User: How does a small protein grip a site where greasy side chains sit beside charges of both signs? The target is an HPr domain-containing protein from unclassified Gammaproteobacteria.

Target sequence: MIRRTLIVQNALGIHTRAAAKLVDTAKQFESDISLTYRKRTINCKSIMGVITLGAQKDDSFDLEITGNDKEDALQAIEQLINNKFGEEA

Starting minibinder: SKDEEVDRIIIEFWKAYDALPADIRRKARVEIRVGRDDDGEIVITFVMLVSDSISKESRDRVAALVERYMERFKREGVVARLELRETPLQ

Backbone model:
């Protein structure tokens, strides 16, 4: 099991476009992936779940990954977030 | 489930939109809003924000893409709406 605190870096926060990219990335892996923000935990493989978090730029959230490909999943998700979901600013 | 189909359609829309030329994307931006009606059924709203300097061809191309994905939602029994907004040149 991997636990990692990550920070939202894109200016608009986690909206439907960023959520779709995150979910699409997470779905490539067999691992169970969850996000926790302000004591709410959701399935990182669900856009409906992710958009309900309402995380904004500079907010932190916790990622939890369990499964055989957990290291690969972490790397992909971290890279996506650090690249601001491909968004300018 | 219906939520899974909505997710798939949203993901596929953004892949198609991101494949458009960057100059078109800068002049015709899209937002997707996911809500629920009074009965708890999912409602998808596409918001197109178009520059007043966009060519008709470029605007029609983005509108056609949005319409295609609205039909995808309709086939799955999901309400989808379009709001068109015009912005000053950017």
């Amino acid at each position: 099991m991997i636990r990692r605190t990550l920070i939202v870096q894109n200016a608009l926060g986690i909206h439907t476009r960023a959520a779709a990219k995150l979910v699409d990335t997470a779905k490539q892996f067999e691992s169970d992936i969850s996000l926790t923000y302000r004591k709410r935990t959701i399935n990182c493989k669900s856009i409906m779940g992710v958009i309900t978090l309402g995380a904004q730029k500079d907010d932190s959230f916790d990622l939890e990954i369990t499964g055989n490909d957990k290291e690969d999943a972490l790397q992909a998700i971290e890279q996506l977030i650090n690249n601001k979901f491909g968004e300018e600013a | 489930s219906k939520d899974e189909e909505v997710d798939r359609i949203i993901i596929e829309f953004w892949k198609a939109y991101d494949a458009l030329p960057a100059d078109i994307r800068r002049k015709a931006r899209v937002e997707i809003r996911v809500g629920r009606d009074d009965d708890g059924e999912i409602v998808i709203t596409f918001v197109m924000l178009v520059s007043d300097s966009i060519s008709k061809e470029s605007r029609d191309r983005v509108a056609a893409l949005v319409e295609r994905y609205m039909e995808r939602f309709k086939r799955e029994g999901v309400v989808a709406r379009l709001e068109l907004r015009e912005t000053p040149l950017q």

Advisor: It has to cover the target's Ala20, Ile47, Met48 and Ile51 while accommodating nearby Arg17, Lys21 and Asp24. All structures and binding changes here come from computation, with nothing measured. Each design makes swaps in the parent, the best binder so far.

User: In the binder's first helix, Ile11 rests against target Ala20, Asp24 and Ile47, and Lys15 forms a salt bridge with Asp24. I claim p.Ile11Arg/p.Lys15Arg would impair recognition. True?

Advisor: True, predicted recognition is severely impaired. No reliable pose emerges. Arginine at 11 may force charge onto a greasy patch, though either swap could be responsible.

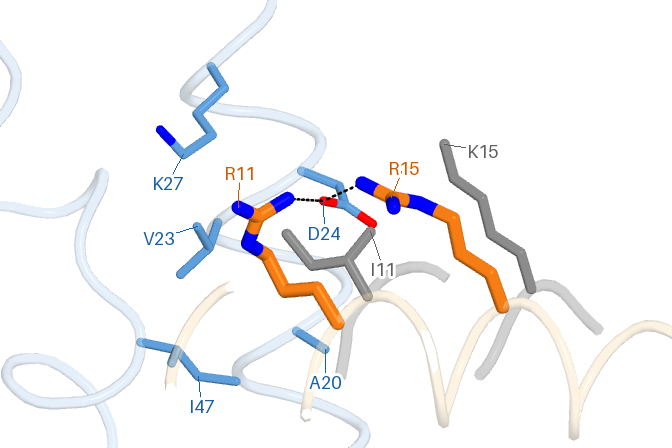
Swaps p.Ile11Arg/p.Lys15Arg near target Ala20, Asp24 and Ile47, with old side chains gray, new ones orange and target residues blue. These views use one predicted model apiece and draw its polar contacts as dashes; a bond that most other predictions lack is treated as absent in the text.

User: On the same helix, Ile10 touches target Ile47, and Trp14 lies against target Arg17. What's the likely effect of p.Ile10Phe/p.Trp14Met?

Advisor: Likely a large loss in binding. The model cannot place the binder confidently. Phenylalanine may crowd Ile47, or methionine may lack the flat face that suits arginine.

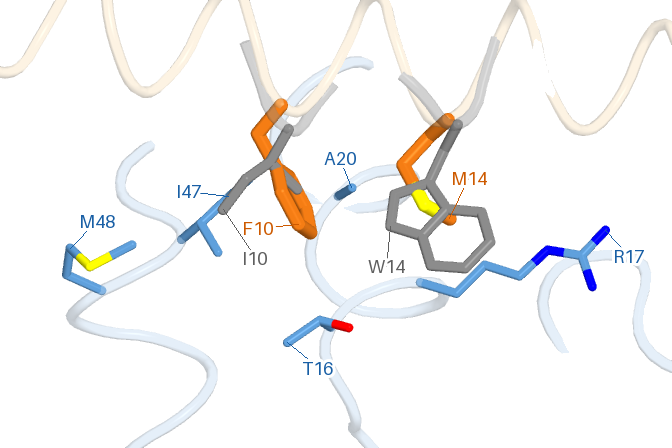
Swaps p.Ile10Phe/p.Trp14Met overlaid on the parent's pose, near target Arg17 and Ile47.

User: Binder Asp3 meets target Met48, and Ile11 sits against target Ala20, Asp24 and Ile47. Identify the impact of p.Asp3Asn/p.Ile11Leu.

Advisor: Predicted strength decreases sharply. Asn3 keeps Met48, but Leu11 misses Asp24. Binder Asp7 gains contacts with target Ser46 and Met48, while binder Asp18 loses target Lys21. Leucine's different branching may fit poorly, but it isn't tested alone.

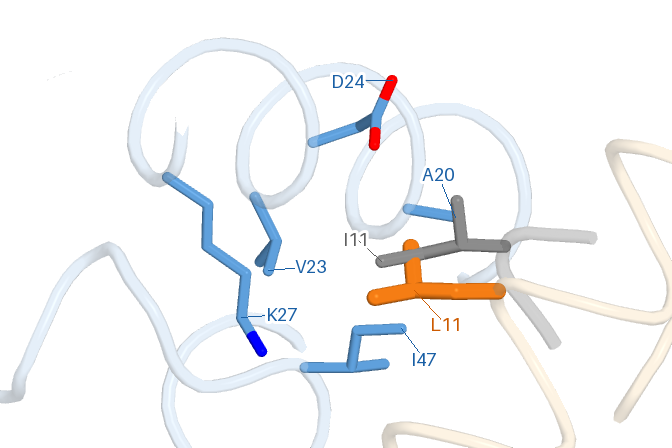
Swap p.Ile11Leu beside target Ala20, Asp24 and Ile47.

User: Trp14 covers target Arg17, and Ile32, on the binder's first strand, hydrogen-bonds through its backbone to target Thr16. Does p.Trp14Gln/p.Ile32Tyr favour binding or disfavour it?

Advisor: The prediction strongly disfavours it, and no dependable pose remains. Losing the ring at 14 or adding bulk at 32 could each explain that.

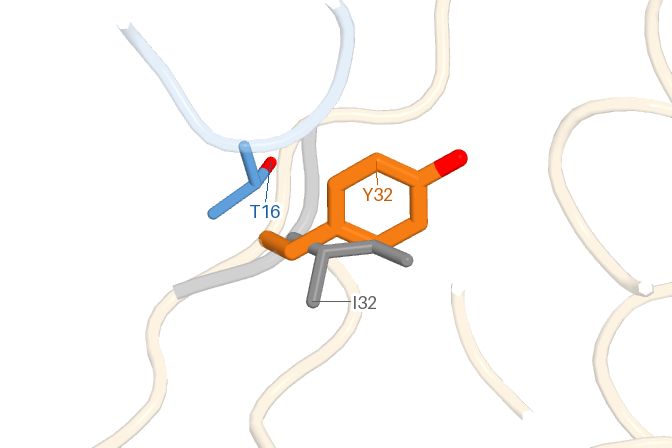
Swap p.Ile32Tyr overlaid on the parent's pose, beside target Thr16.

User: Ala64, in the binder's third helix, has no steady target contact. True or false: p.Ala64Gly changes binding very little.

Advisor: True, as modelled. Glycine makes no steady contact either, so the interface probably doesn't notice.

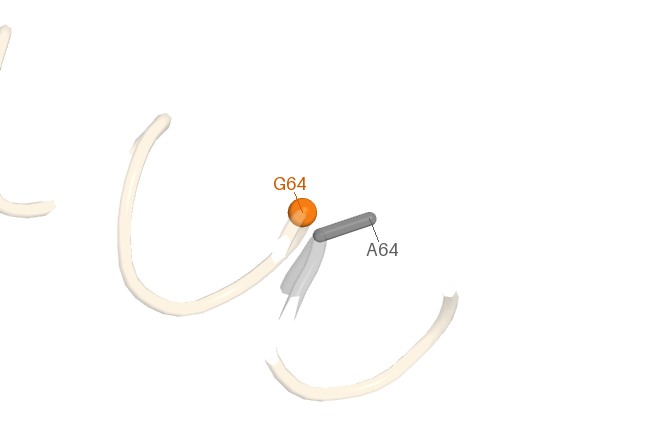
Swap p.Ala64Gly, with no target residue close enough to draw.

User: Binder Asp3 touches target Met48, and Asp18 forms salt bridges with target Arg17 and Lys21. Does p.Asp3Asn/p.Asp18Asn sacrifice binding strength?

Advisor: Yes, much predicted strength is sacrificed, and the pose becomes uncertain. Neutralising Asp18 plausibly removes an electrostatic anchor, although Asn3 now features in two poor designs.

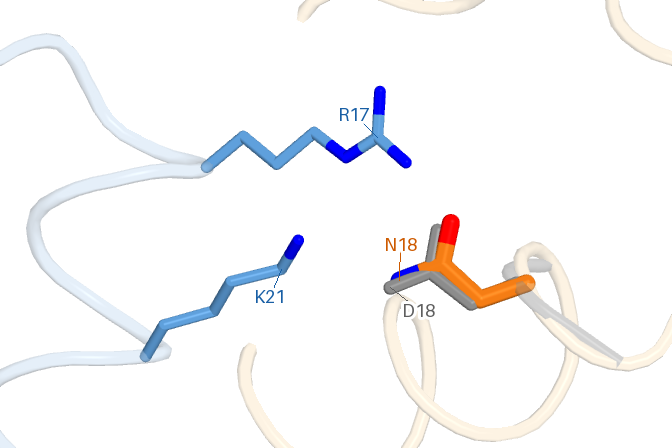
Swap p.Asp18Asn overlaid on the parent's pose, near target Arg17 and Lys21.

User: Binder Asp3 contacts target Met48, Lys15 pairs with target Asp24, and the strand residue Val34 touches target Met48 and Ile51. Would p.Asp3Pro/p.Lys15Trp/p.Val34Leu impair recognition?

Advisor: No, predicted recognition stays about steady. Pro3 leaves Met48, Leu34 keeps only Met48, and binder Ile11 loses target Ile47. Trp15 hydrogen-bonds to Asp24, perhaps standing in for the salt bridge. The parent stays.

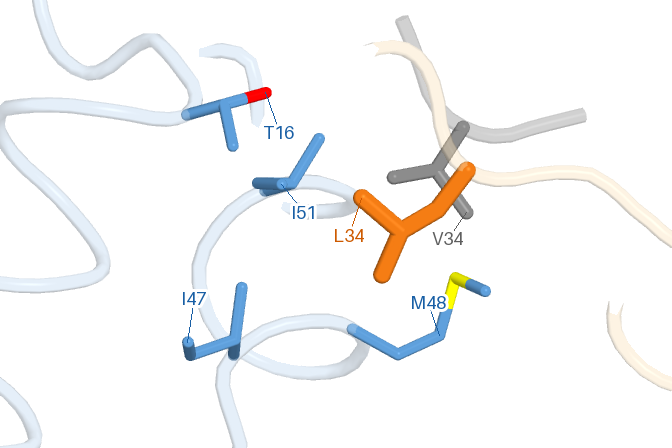
Swap p.Val34Leu near target Met48 and Ile51.

User: Binder Asp7 touches target Ile47 and hydrogen-bonds to its backbone, while Ile10 also leans on Ile47. What's the likely effect of p.Asp7Asn/p.Ile10Leu?

Advisor: Likely a loss in binding. The pose shifts, with Asn7 reaching target Val23 and Leu10 reaching target Thr16. Despite new hydrogen bonds from binder Asp3, the one at 7 disappears, as do the bridges to target Asp24 and Lys21. Asp7 may help hold the helix in register.

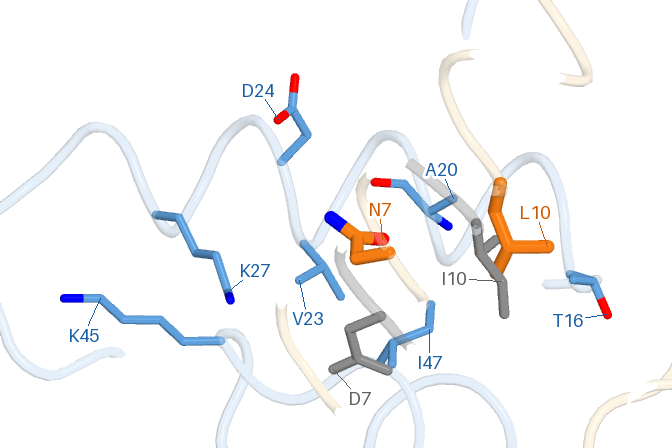
Swaps p.Asp7Asn/p.Ile10Leu near target Thr16, Val23 and Ile47.

User: Binder Val6 only grazes target Met48. Identify the impact of p.Val6Arg.

Advisor: Computed binding strength decreases. Arg6 finds no steady partner, and binder Asp18 loses target Lys21. These contacts don't clearly explain the drop.

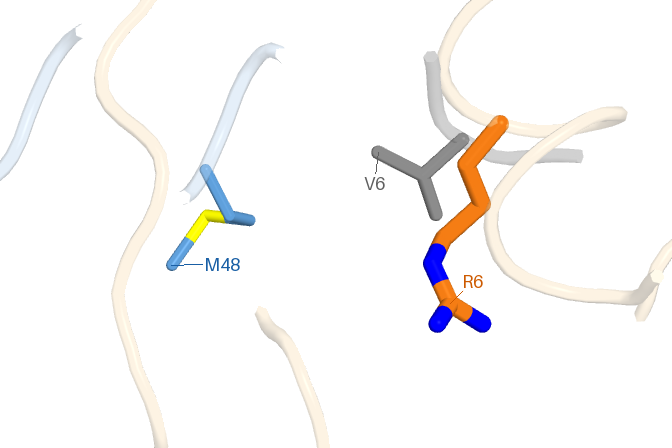
Swap p.Val6Arg near target Met48.

User: Arg25, in the binder's second helix, sits near the like charge of target Arg17, and Ile32 bonds through its backbone to target Thr16. Does p.Arg25Trp/p.Ile32Tyr favour binding or disfavour it?

Advisor: It is predicted to disfavour it heavily, leaving no credible pose. Any relief from repulsion is apparently outweighed. Both designs with Tyr32 fare badly, which suggests crowding without proving it.

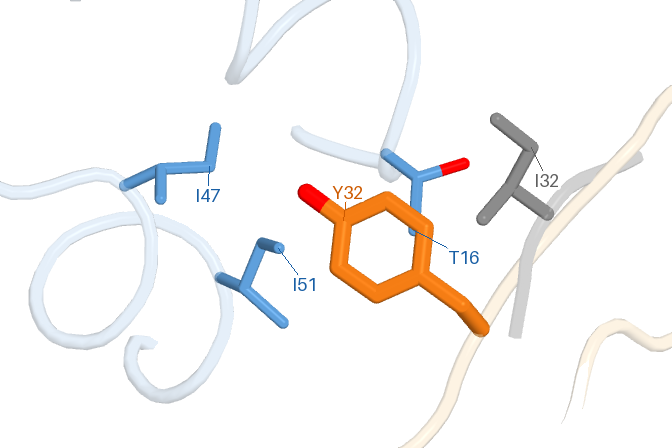
Swap p.Ile32Tyr near target Thr16, Ile47 and Ile51.

User: Binder Asp7 bonds to target Ile47, Trp14 covers target Arg17, and Asp18 bridges target Arg17 and Lys21. True or false: p.Asp7Thr/p.Trp14Tyr/p.Asp18Trp changes binding very little.

Advisor: False; predicted binding deteriorates greatly, with no trustworthy placement. Removing both carboxylates may cost polar anchors, and the tyrosine cannot be judged separately.

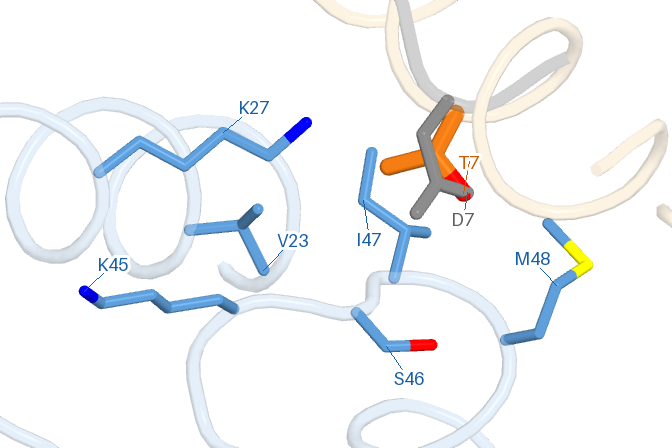
Swap p.Asp7Thr overlaid on the parent's pose, near target Ser46, Ile47 and Met48.

User: Binder Ile11 nestles against target Ala20, Asp24 and Ile47, with Lys15 pairing with Asp24. Does p.Ile11Glu/p.Lys15Arg sacrifice strength?

Advisor: Yes, a great deal in the prediction, and no firm pose survives. Glutamate would put negative charge beside Asp24 and the greasy patch, though Arg15 again clouds the blame.

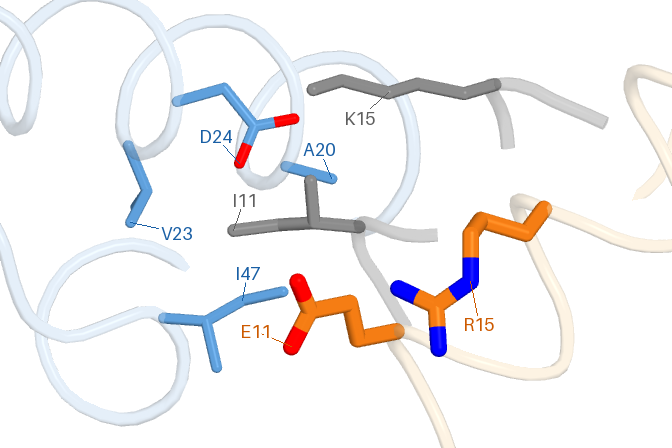
Swaps p.Ile11Glu/p.Lys15Arg near target Ala20, Asp24 and Ile47.

User: Take binder Lys15 alone, with its bridge to target Asp24. I claim p.Lys15Val would impair recognition. True?

Advisor: True, modelled recognition is badly impaired, and the docking is unresolved. Valine is short, suits helices poorly and, unlike lysine or tryptophan, has no side-chain hydrogen-bond donor for Asp24.

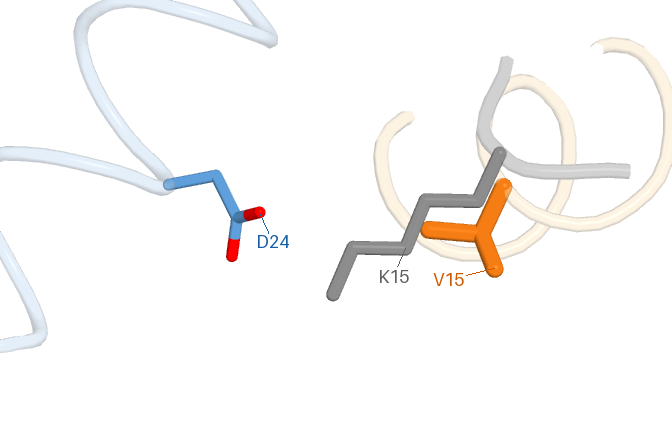
Swap p.Lys15Val near target Asp24.

User: Binder Asp3 touches target Met48, Val34 touches target Met48 and Ile51, and the loop residue Asp52 has no steady partner. What's the likely effect of p.Asp3Glu/p.Val34Ile/p.Asp52Asn?

Advisor: Likely a gain in binding, and this becomes the parent. Glu3 just brushes Met48, Ile34 keeps both neighbours, and Asn52 stays unengaged. Isoleucine's extra carbon may fill the greasy patch better, but no swap is isolated.

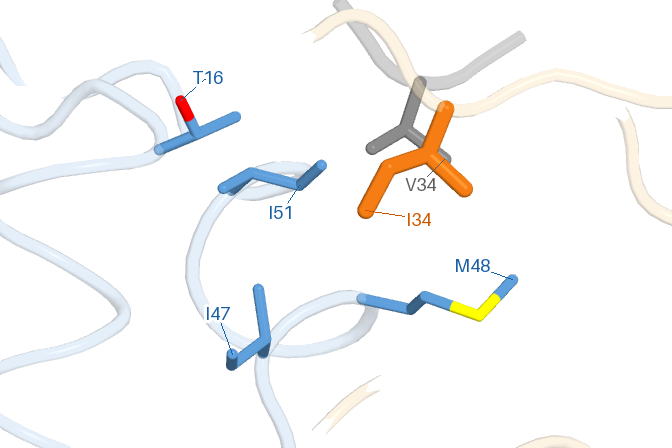
Swap p.Val34Ile beside target Met48 and Ile51.

User: In this parent, Ile10 meets target Ile47 and Trp14 meets target Arg17. Identify the impact of p.Ile10Val/p.Trp14Phe.

Advisor: Predicted strength increases, so both swaps carry forward. Val10 retains Ile47, while Phe14 reaches target Thr16 and Ala20 as well as Arg17. Binder Arg25 no longer sits near Arg17, though binder Asp18 loses target Lys21. The smaller pair may let the helix settle more snugly.

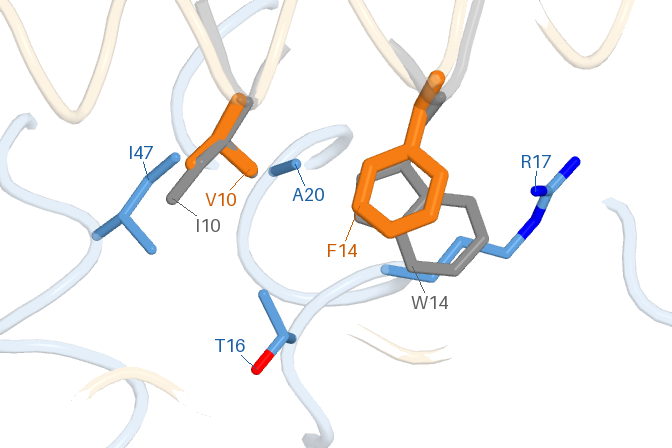
Swaps p.Ile10Val/p.Trp14Phe near target Thr16, Arg17, Ala20 and Ile47.

User: Binder Phe14 now touches target Thr16, Arg17 and Ala20. Does p.Phe14Tyr favour binding or disfavour it?

Advisor: The model favours it, making this the new parent. Tyr14 keeps Thr16 and Arg17 but leaves Ala20, and binder Asp18 regains target Lys21. A hydroxyl-bearing ring may suit this polar edge, so the earlier design with Tyr14 probably suffered from its other swaps or its different background.

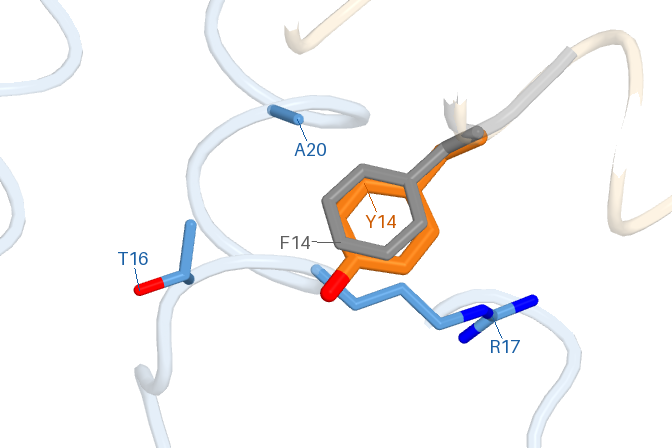
Swap p.Phe14Tyr near target Thr16, Arg17 and Ala20.

User: Binder Ile11 contacts target Ala20, Asp24 and Ile47, and Tyr14 contacts target Thr16 and Arg17. True or false: p.Ile11Gly/p.Tyr14Phe changes binding very little.

Advisor: False; computed binding deteriorates drastically, without a convincing pose. Phe14 docks well in the previous parent, which points to glycine, probably leaving a cavity and loosening the helix.

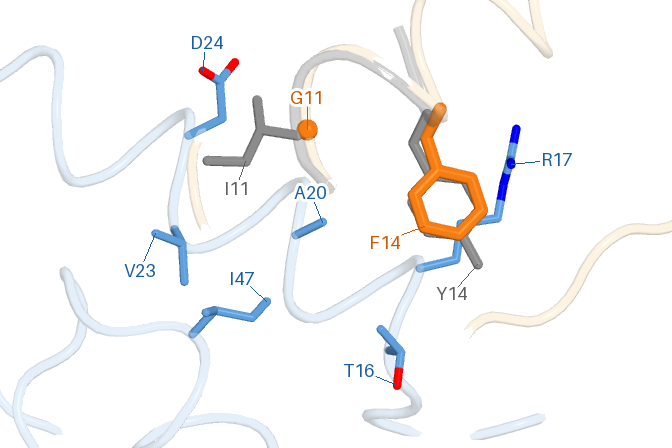
Swaps p.Ile11Gly/p.Tyr14Phe near target Thr16, Arg17, Ala20 and Ile47.

User: With Ile11 against those same target residues, does p.Ile11Lys alone sacrifice strength?

Advisor: Yes, the predicted sacrifice is large. The binder adopts a different pose, where Lys11 has no steady contact. Even with target Asp24 nearby, this position seems to need snug hydrophobic packing.

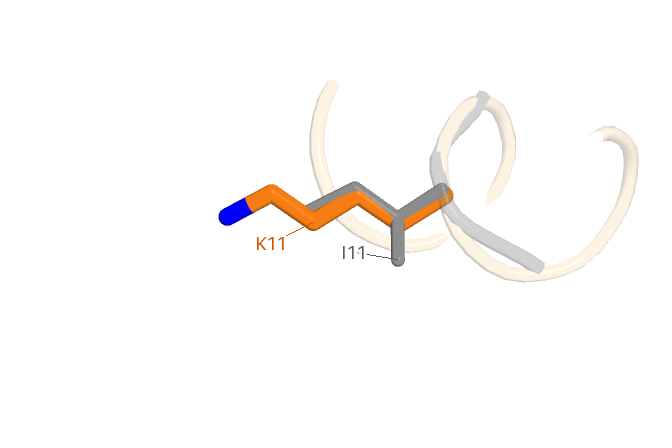
Swap p.Ile11Lys with the old binder overlaid on the new pose, and no target residue close enough to draw.

User: Which design comes out best overall?

Advisor: The one carrying p.Asp3Glu/p.Ile10Val/p.Trp14Tyr/p.Val34Ile/p.Asp52Asn, predicted to bind far better than the start, with a confidently modelled interface.

Final sequence: SKEEEVDRIVIEFYKAYDALPADIRRKARVEIRIGRDDDGEIVITFVMLVSNSISKESRDRVAALVERYMERFKREGVVARLELRETPLQ

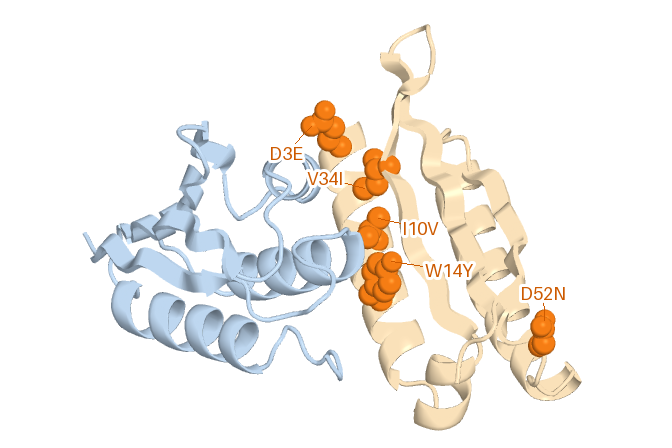
The final complex, with target pale blue, binder pale orange and side chains that differ from the start as orange spheres.

User: So what does this target want from a binder?

Advisor: The predictions favour a helix with a hydrophobic centre and polar anchors. Binder Ile11 sits against target Ala20, Asp24 and Ile47, and every design replacing it fares far worse. Compact Val10 covers target Ile47, and an aromatic ring at 14, preferably tyrosine, lies on target Thr16 and Arg17.

Around them, binder Asp7 bonds to the backbone of target Ile47, Asp18 pairs with target Arg17 and Lys21, and position 15 appears to need a long donor such as lysine for target Asp24. Binder Arg26 adds a bridge to target Glu88. On the strands, Ile32 holds target Thr16, Ile34 covers target Met48 and Ile51, and Ile42 joins it on Met48.

The predictions argue against charge or glycine at binder position 11, valine at 15 and arginine at 6. Less certainly, since those swaps come with others, they discourage tyrosine at 32, losing the ring at 14, and removing the carboxylates at 7 and 18.